Student: The target is the ATP-dependent Clp protease adaptor ClpS from Sciscionella, or possibly one domain of it: MVRLSLISDDVNASEAVAYALHRVFGWSEGIAASYARRAHADGSVELGSYPERGEAEELAARLLAFGMLARITPEEATDA

The starting binder is a nanobody: QVQLVESGGGLVQAGDSLRLSCAASGRTSSIKAMAWFRQAPGKEREFVAAIEFVDDSTYYADSVRGRFTISKDNAKNTVNLRMNSLKSEDTAIYYCAASGIPMSSLIPRPGRYYYWGQGTQVTVSS

Here is the predicted structure of the unmutated complex.
């Protein structure tokens, strides 16, 4: 499992972030806006966990095409 | 790793109400969505209801819309399904499922739900 996160920056307006998320992931506009607001508030937001790194890398590349920065990190084994 | 445990199933009469609960444990912070599916004997597993964790948006299959309500209790890592006006065709094993990705593109795709409970039987007699 790997974790895909969006990294907030000063360049992109929240609406542009939401549009990119809507287009890349096919999420509803409401869901995309919620994640964009979380990214703005927290500096980053977890977009999801993926079984294969290759899938996360493809999504990160699509986000980059919209000017959105993403980070892929290994999923930690934790007890929670 | 996430573990899911369903409870609240049972035998009821048509028109009755029942409340199912699904308790999540383990790495629950990675959960983005949770859902209920059901499977009647001889039928395929079908989507019932889901809740998106980022904003508590809810989704329902047409066959249960207006009768069933999904809700989340963040303090207990629990998702509930309140089932009202039960019908004999609601008889099934009800499964709780969880995903590490948002579900707006997952409905009704059971293959994108990474974690599953063992199921709880709901039987509605007429």
């Amino acid at each position: 499992m790997v974790r895909l996160s969006l990294i907030s920056d000063d360049v992109n307006a929240s609406e542009a972030v939401a549009y990119a998320l809507h287009r890349v992931f096919g999420w509803s506009e409401g869901i995309a806006a919620s994640y964009a607001r979380r990214a703005h508030a927290d500096g980053s937001v977890e977009l999801g966990s993926y079984p294969e790194r290759g899938e996360a890398e493809e999504l990160a590349a699509r986000l980059l095409a919209f000017g959105m920065l993403a980070r892929i990190t290994p999923e930690e084994a934790t007890d929670a | 790793q996430v573990q899911l445990v369903e409870s609240g199933g049972g035998l009821v009469q048509a028109g009755d109400s029942l409340r199912l609960s699904c308790a999540a444990s383990g790495r629950t912070s990675s959960i983005k969505a949770m859902a209920w599916f059901r499977q009647a004997p001889g039928k395929e597993r079908e989507f019932v209801a889901a809740i998106e964790f980022v904003d508590d948006s809810t989704y329902y299959a047409d066959s249960v819309r207006g009768r069933f309500t999904i809700s989340k209790d963040n303090a207990k890592n629990t998702v509930n399904l309140r089932m009202n006006s039960l019908k004999s065709e609601d008889t099934a094993i009800y499964y709780c499922a969880a995903s590490g990705i948002p579900m707006s593109s997952l409905i009704p795709r059971p293959g994108r739900y990474y974690y599953w409970g063992q199921g709880t039987q709901v039987t509605v007699s007429s």

Numbering each chain sequentially, with no antibody scheme, how does the binder sit?

Tutor: All structures and effects here come from computational prediction, so real binding may differ. In CDR2, E52 and V54 rest on the target helix bearing I31, S34, Y35 and R38. CDR3 meets a target strand: G100 pairs backbone to backbone with target S49, and I101 lies against target G48 and Y50. Binder P102 touches target W27 and Y35, while binder Y114 covers target M1 and P51. In CDR1, K32 forms a salt bridge with target E46, and R27 sits near the like-charged target R3.

Student: Taking the best design so far as the reference each time, would S30H with V54I hurt the binder's grip?

Tutor: No, it is predicted to improve it, and this mutant becomes the reference. Binder S30 only grazes the target, whereas histidine reaches target R3 and E46, packing against and hydrogen bonding to both. Binder I54 keeps valine's helix contacts with a little more hydrophobic bulk, and neighbouring D55 gains a hydrogen bond to target S34. Either change could be responsible.

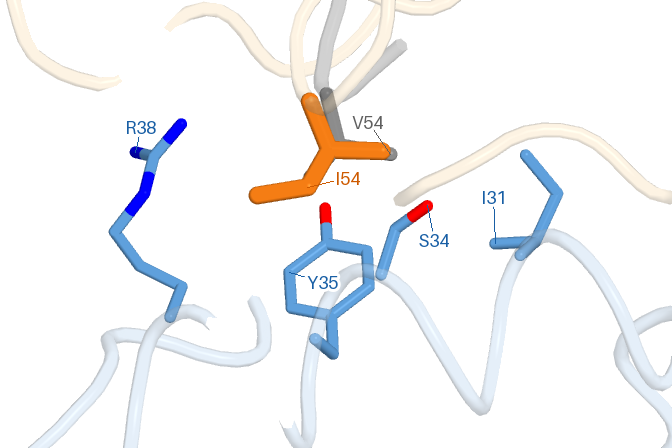
Binder change V54I beside target I31, S34, Y35 and R38, with the old side chain gray, the new one orange and target residues blue. These views use one predicted model apiece and draw its polar contacts as dashes; the text follows the consensus of the predictions, so the two can differ.

Student: Does the R27M, H30Y mutant bind more tightly than the reference?

Tutor: No, predicted binding is weaker, so the reference stays. In the reference, binder R27 forms salt bridges with target E75 and D79; neutral methionine instead rests on target A77 and T78. Binder Y30 lies against target R3 and E75 but lacks histidine's hydrogen bonds. Both changes give up polar interactions, which may explain the loss.

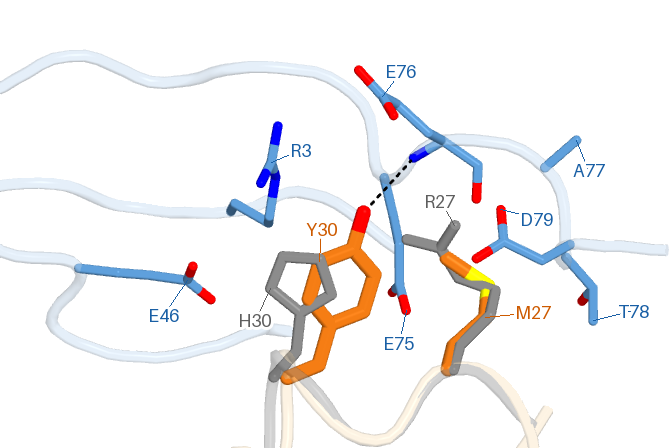
Binder changes H30Y and R27M near target R3, E46 and E75 to D79.

Student: Does K32H with I101T lose or gain affinity?

Tutor: It gains predicted affinity, and both changes are carried forward. Binder H32 trades lysine's salt bridge for hydrogen bonds to target Y35 and E46, and also packs against L47 and G48. Its compact ring seems to suit this spot between helix and strand. The smaller, more polar T101 still touches target Y50, and its own contribution is unclear.

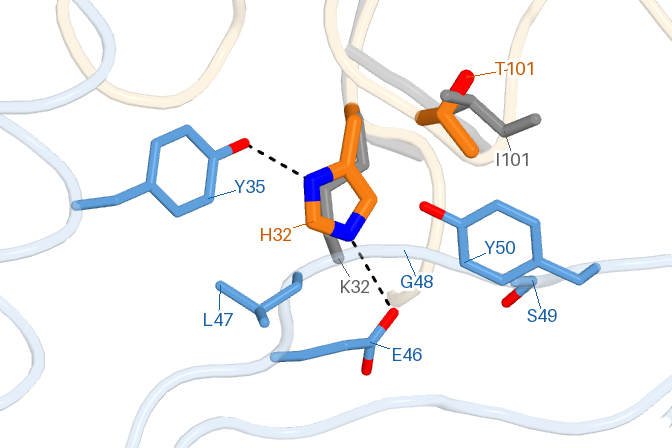
Binder changes K32H and I101T with target Y35 and E46 to Y50.

Student: Would H32K with T101H hurt the grip?

Tutor: Yes, it should weaken binding, so we keep the reference. Lysine restores the salt bridge to target E46 but gives up histidine's wider contacts. Binder H101 still meets target Y50. Elsewhere, binder S104 gains contact with target W27 and S28, while binder D55 stops packing on target S34. This fits a preference for histidine at 32, though position 101 changes too.

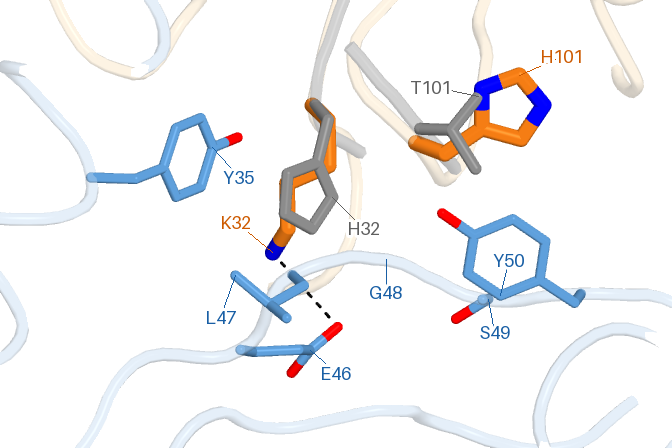
Binder changes H32K and T101H with target Y35 and E46 to Y50.

Student: Is binding tighter with R27Y, D55S and P102D?

Tutor: No, it is predicted to be far weaker, with no reliable binding pose, and the reference stands. Binder D55 normally hydrogen bonds to target S34, and P102 nestles against target W27 and Y35. Putting a charge beside those aromatic rings could be costly, perhaps outweighing any relief from removing binder R27 near target R3.

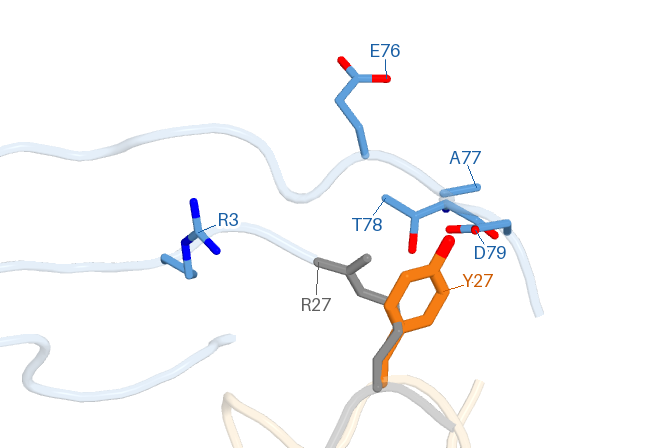
Binder change R27Y, overlaid on the reference pose, near target R3 and E76 to D79.

Student: Do D55W and S57R together raise or lower affinity?

Tutor: They lower predicted affinity sharply, and neither is kept. The mutant has no dependable pose. In the reference, binder D55 bonds to target S34 and binder S57 just brushes target I31. Two much larger side chains may crowd the helix.

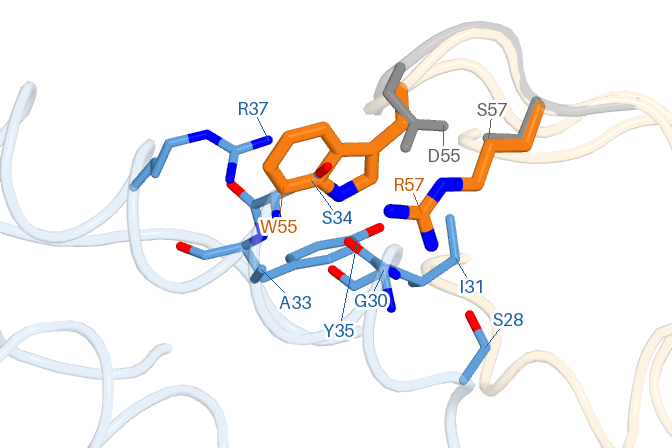
Binder changes D55W and S57R, overlaid on the reference pose, near target I31, S34 and Y35.

Student: Would E52D, R112D and Y114D loosen the binder's hold?

Tutor: Yes, greatly, in a prediction that leaves the pose uncertain, so the reference holds. Binder E52, which touches target I31, is shortened, and Y114 loses the ring that covers target M1 and P51. Binder R112 forms a salt bridge with target E55, which aspartate might instead repel.

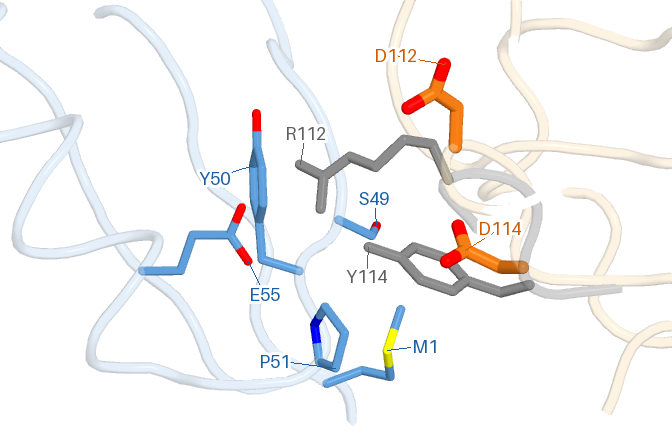
Binder changes Y114D and R112D, overlaid on the reference pose, near target M1, P51 and E55.

Student: Does the H32E, Y59F, G100S mutant bind more tightly?

Tutor: No, expected binding is much weaker, and the mutant is dropped. It has no trustworthy placement. Glutamate at binder 32 would put a negative charge beside target E46, a plausible cause. However, binder G100, paired with target S49, and Y59, lightly touching target S28 and I31, change as well.

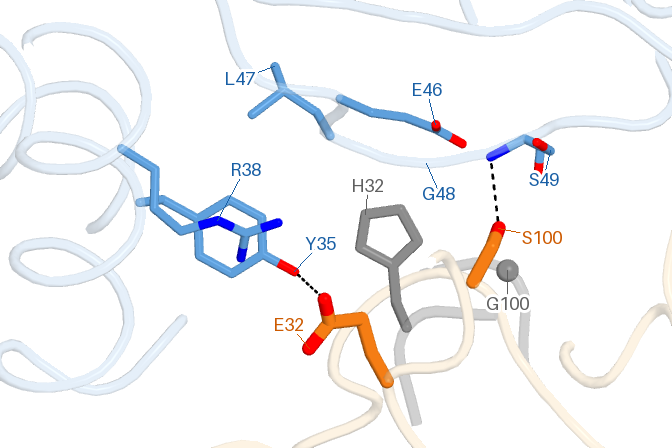
Binder changes H32E and G100S near target Y35, E46 and S49.

Student: Is affinity lost or gained with P102H and S104N?

Tutor: A great deal is predicted to be lost, along with any clear pose, so the reference remains. Binder S104 only skims target F25 to W27, while P102 packs against target W27 and Y35. Proline's rigid, nonpolar ring may both fit there and shape CDR3 in a way histidine cannot.

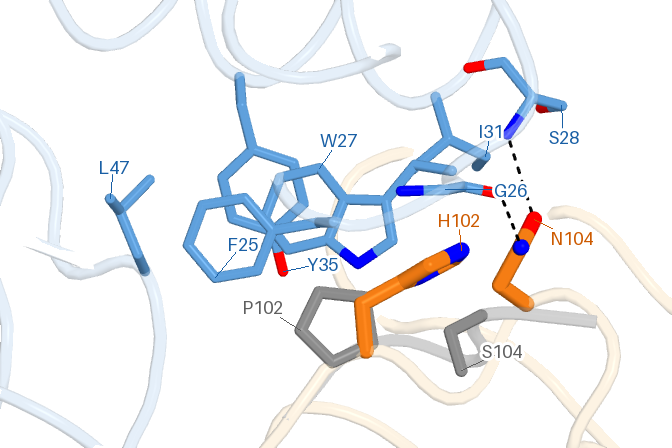
Binder changes P102H and S104N near target F25, W27 and Y35.

Student: Would G100L, G111E and Y114N hurt the grip?

Tutor: No, they are predicted to improve it greatly, making this the new reference. Binder L100 keeps the backbone bond to target S49 and adds side-chain packing there. Binder 111 has no lasting target contact before or after, N114 retains only a faint touch on target M1, and binder R112 loses its salt bridge to target E55. Leucine is the visible gain, but the contacts do not fully explain so large an effect.

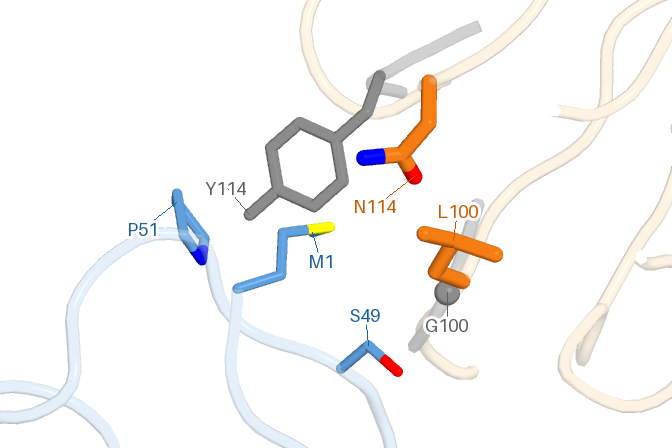
Binder changes G100L and Y114N near target M1, S49 and P51.

Student: Does S57P with P102Y bind more tightly than this reference?

Tutor: No, modelled binding is far weaker and the pose is in doubt, so both are discarded. Tyrosine may be too large for binder P102's place against target W27 and Y35. Proline at binder 57, which hardly meets target I31, could also distort CDR2.

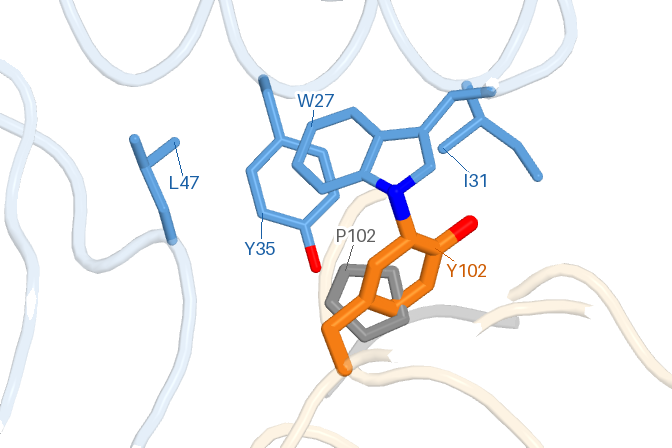
Binder change P102Y among target W27, I31, Y35 and L47.

Student: Does the H30F, I54M, S57D mutant lose or gain affinity?

Tutor: It loses heavily in the prediction, with no settled pose, and the reference is unchanged. Phenylalanine cannot make binder H30's hydrogen bonds to target R3 and E46. Flexible methionine may fit the target helix less well than branched I54, and D57 adds charge near target I31. Their shares cannot be separated.

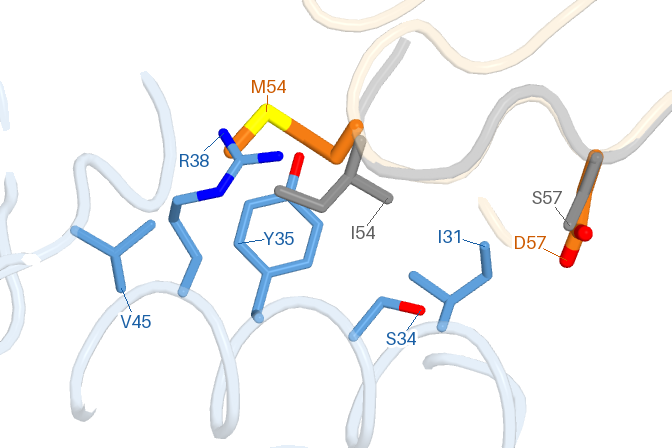
Binder changes I54M and S57D, overlaid on the reference pose, near target I31, S34, Y35 and R38.

Student: Would Y59E with L100R weaken the hold?

Tutor: Yes, a large weakening is expected, so we stay with the reference. Yet binder R100 keeps the backbone bond to target S49, and adds another hydrogen bond there, packing on target M1 and a salt bridge to target E75. Binder 59 merely loses its faint touch on target I31. The contacts do not explain this result.

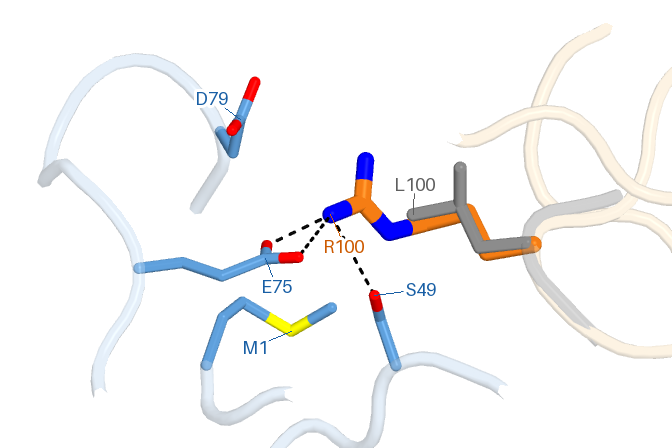
Binder change L100R with target M1, S49, E75 and D79.

Student: Is the I54F, Y59F mutant a tighter binder?

Tutor: No, it is predicted to be much weaker, without a credible pose, and is set aside. Binder I54 fits against target I31, S34, Y35 and R38, where an aromatic ring may be too bulky. Binder 59 loses only a hydroxyl at the interface's edge, but that cannot be ruled out as a cause.

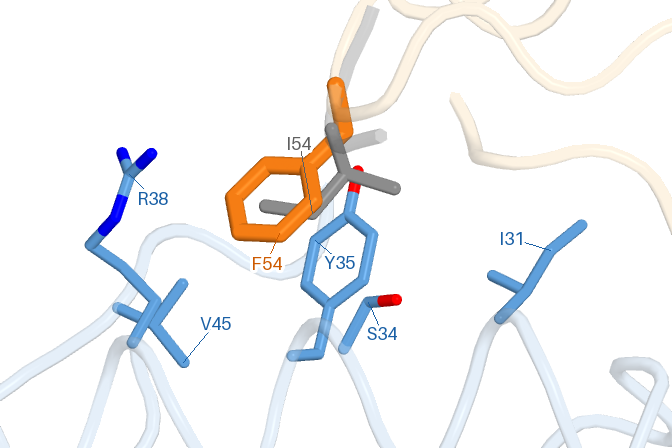
Binder change I54F beside target I31, S34, Y35 and R38.

Student: Do H30N, Y59L and P102T cost or add affinity?

Tutor: They cost much predicted affinity and leave the pose unresolved, so none is retained. Asparagine can hydrogen bond, but may not span target R3 and E46 as binder H30 does. The mutant also gives up the proline against target W27 and Y35, and the tyrosine near target I31.

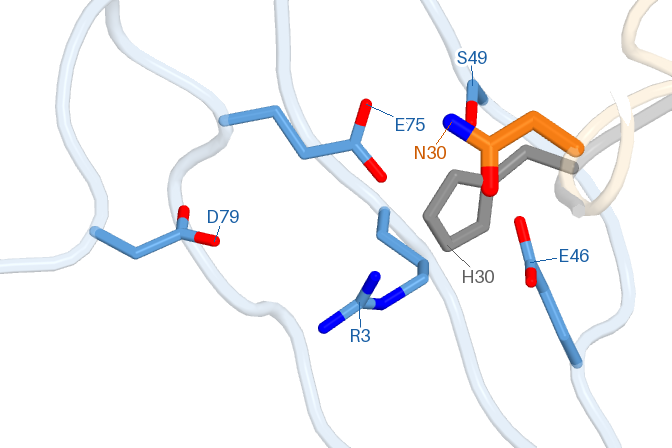
Binder change H30N near target R3, E46 and S49.

Student: Would R27Y with H30S hurt the grip?

Tutor: Yes, binding should weaken, and the reference stays. Binder Y27 removes the like charge near target R3 and lies along target E76 to T78, hydrogen bonding to their backbone. But S30 loses histidine's bonds to target R3 and E46, and binder H32 loses its bond to E46 too. That suggests the two histidines support each other.

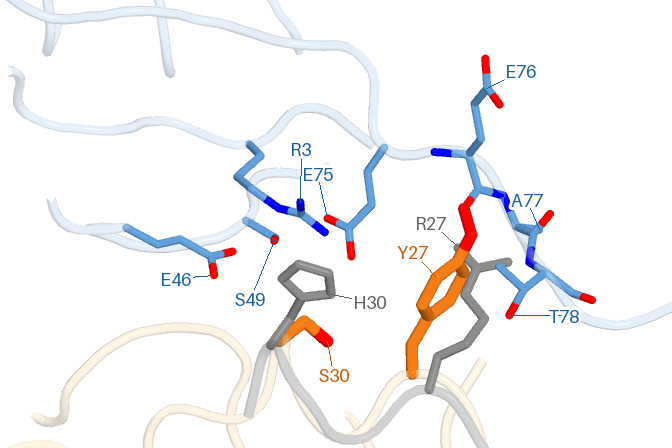
Binder changes R27Y and H30S near target R3, E46 and E75 to T78.

Student: Which design is best overall?

Tutor: The one carrying S30H, K32H, V54I, G100L, I101T, G111E and Y114N. It has a confidently modelled interface and is predicted to bind far better than the start: QVQLVESGGGLVQAGDSLRLSCAASGRTSHIHAMAWFRQAPGKEREFVAAIEFIDDSTYYADSVRGRFTISKDNAKNTVNLRMNSLKSEDTAIYYCAASLTPMSSLIPRPERYNYWGQGTQVTVSS

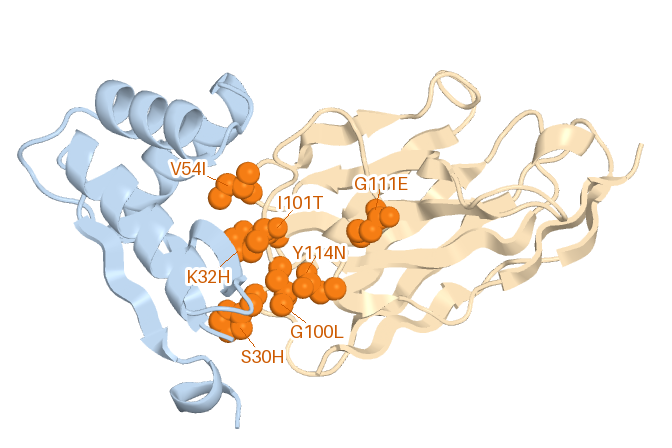
The final complex, with the target pale blue, the binder pale orange and side chains that differ from the start as orange spheres.

Student: What does this target want from a binder?

Tutor: The predictions favor histidines at binder 30 and 32, combining packing with hydrogen bonds to target R3, E46 and Y35. On the target helix, they favor a branched hydrophobic residue such as I54, flanked by E52 and by D55 bonding to target S34. Along the target strand, they favor L100 with its backbone paired to S49, a modest side chain such as T101 against Y50, and P102 against target W27 and Y35.

They argue against replacing either histidine or that proline, adding bulk at binder 54 or 55, and placing an acid beside target E46. Every mutant altering binder S57 or Y59 also fares poorly, despite their light contacts, and extra salt bridges alone promise no gain. Because the changes always come in groups, each preference remains an inference.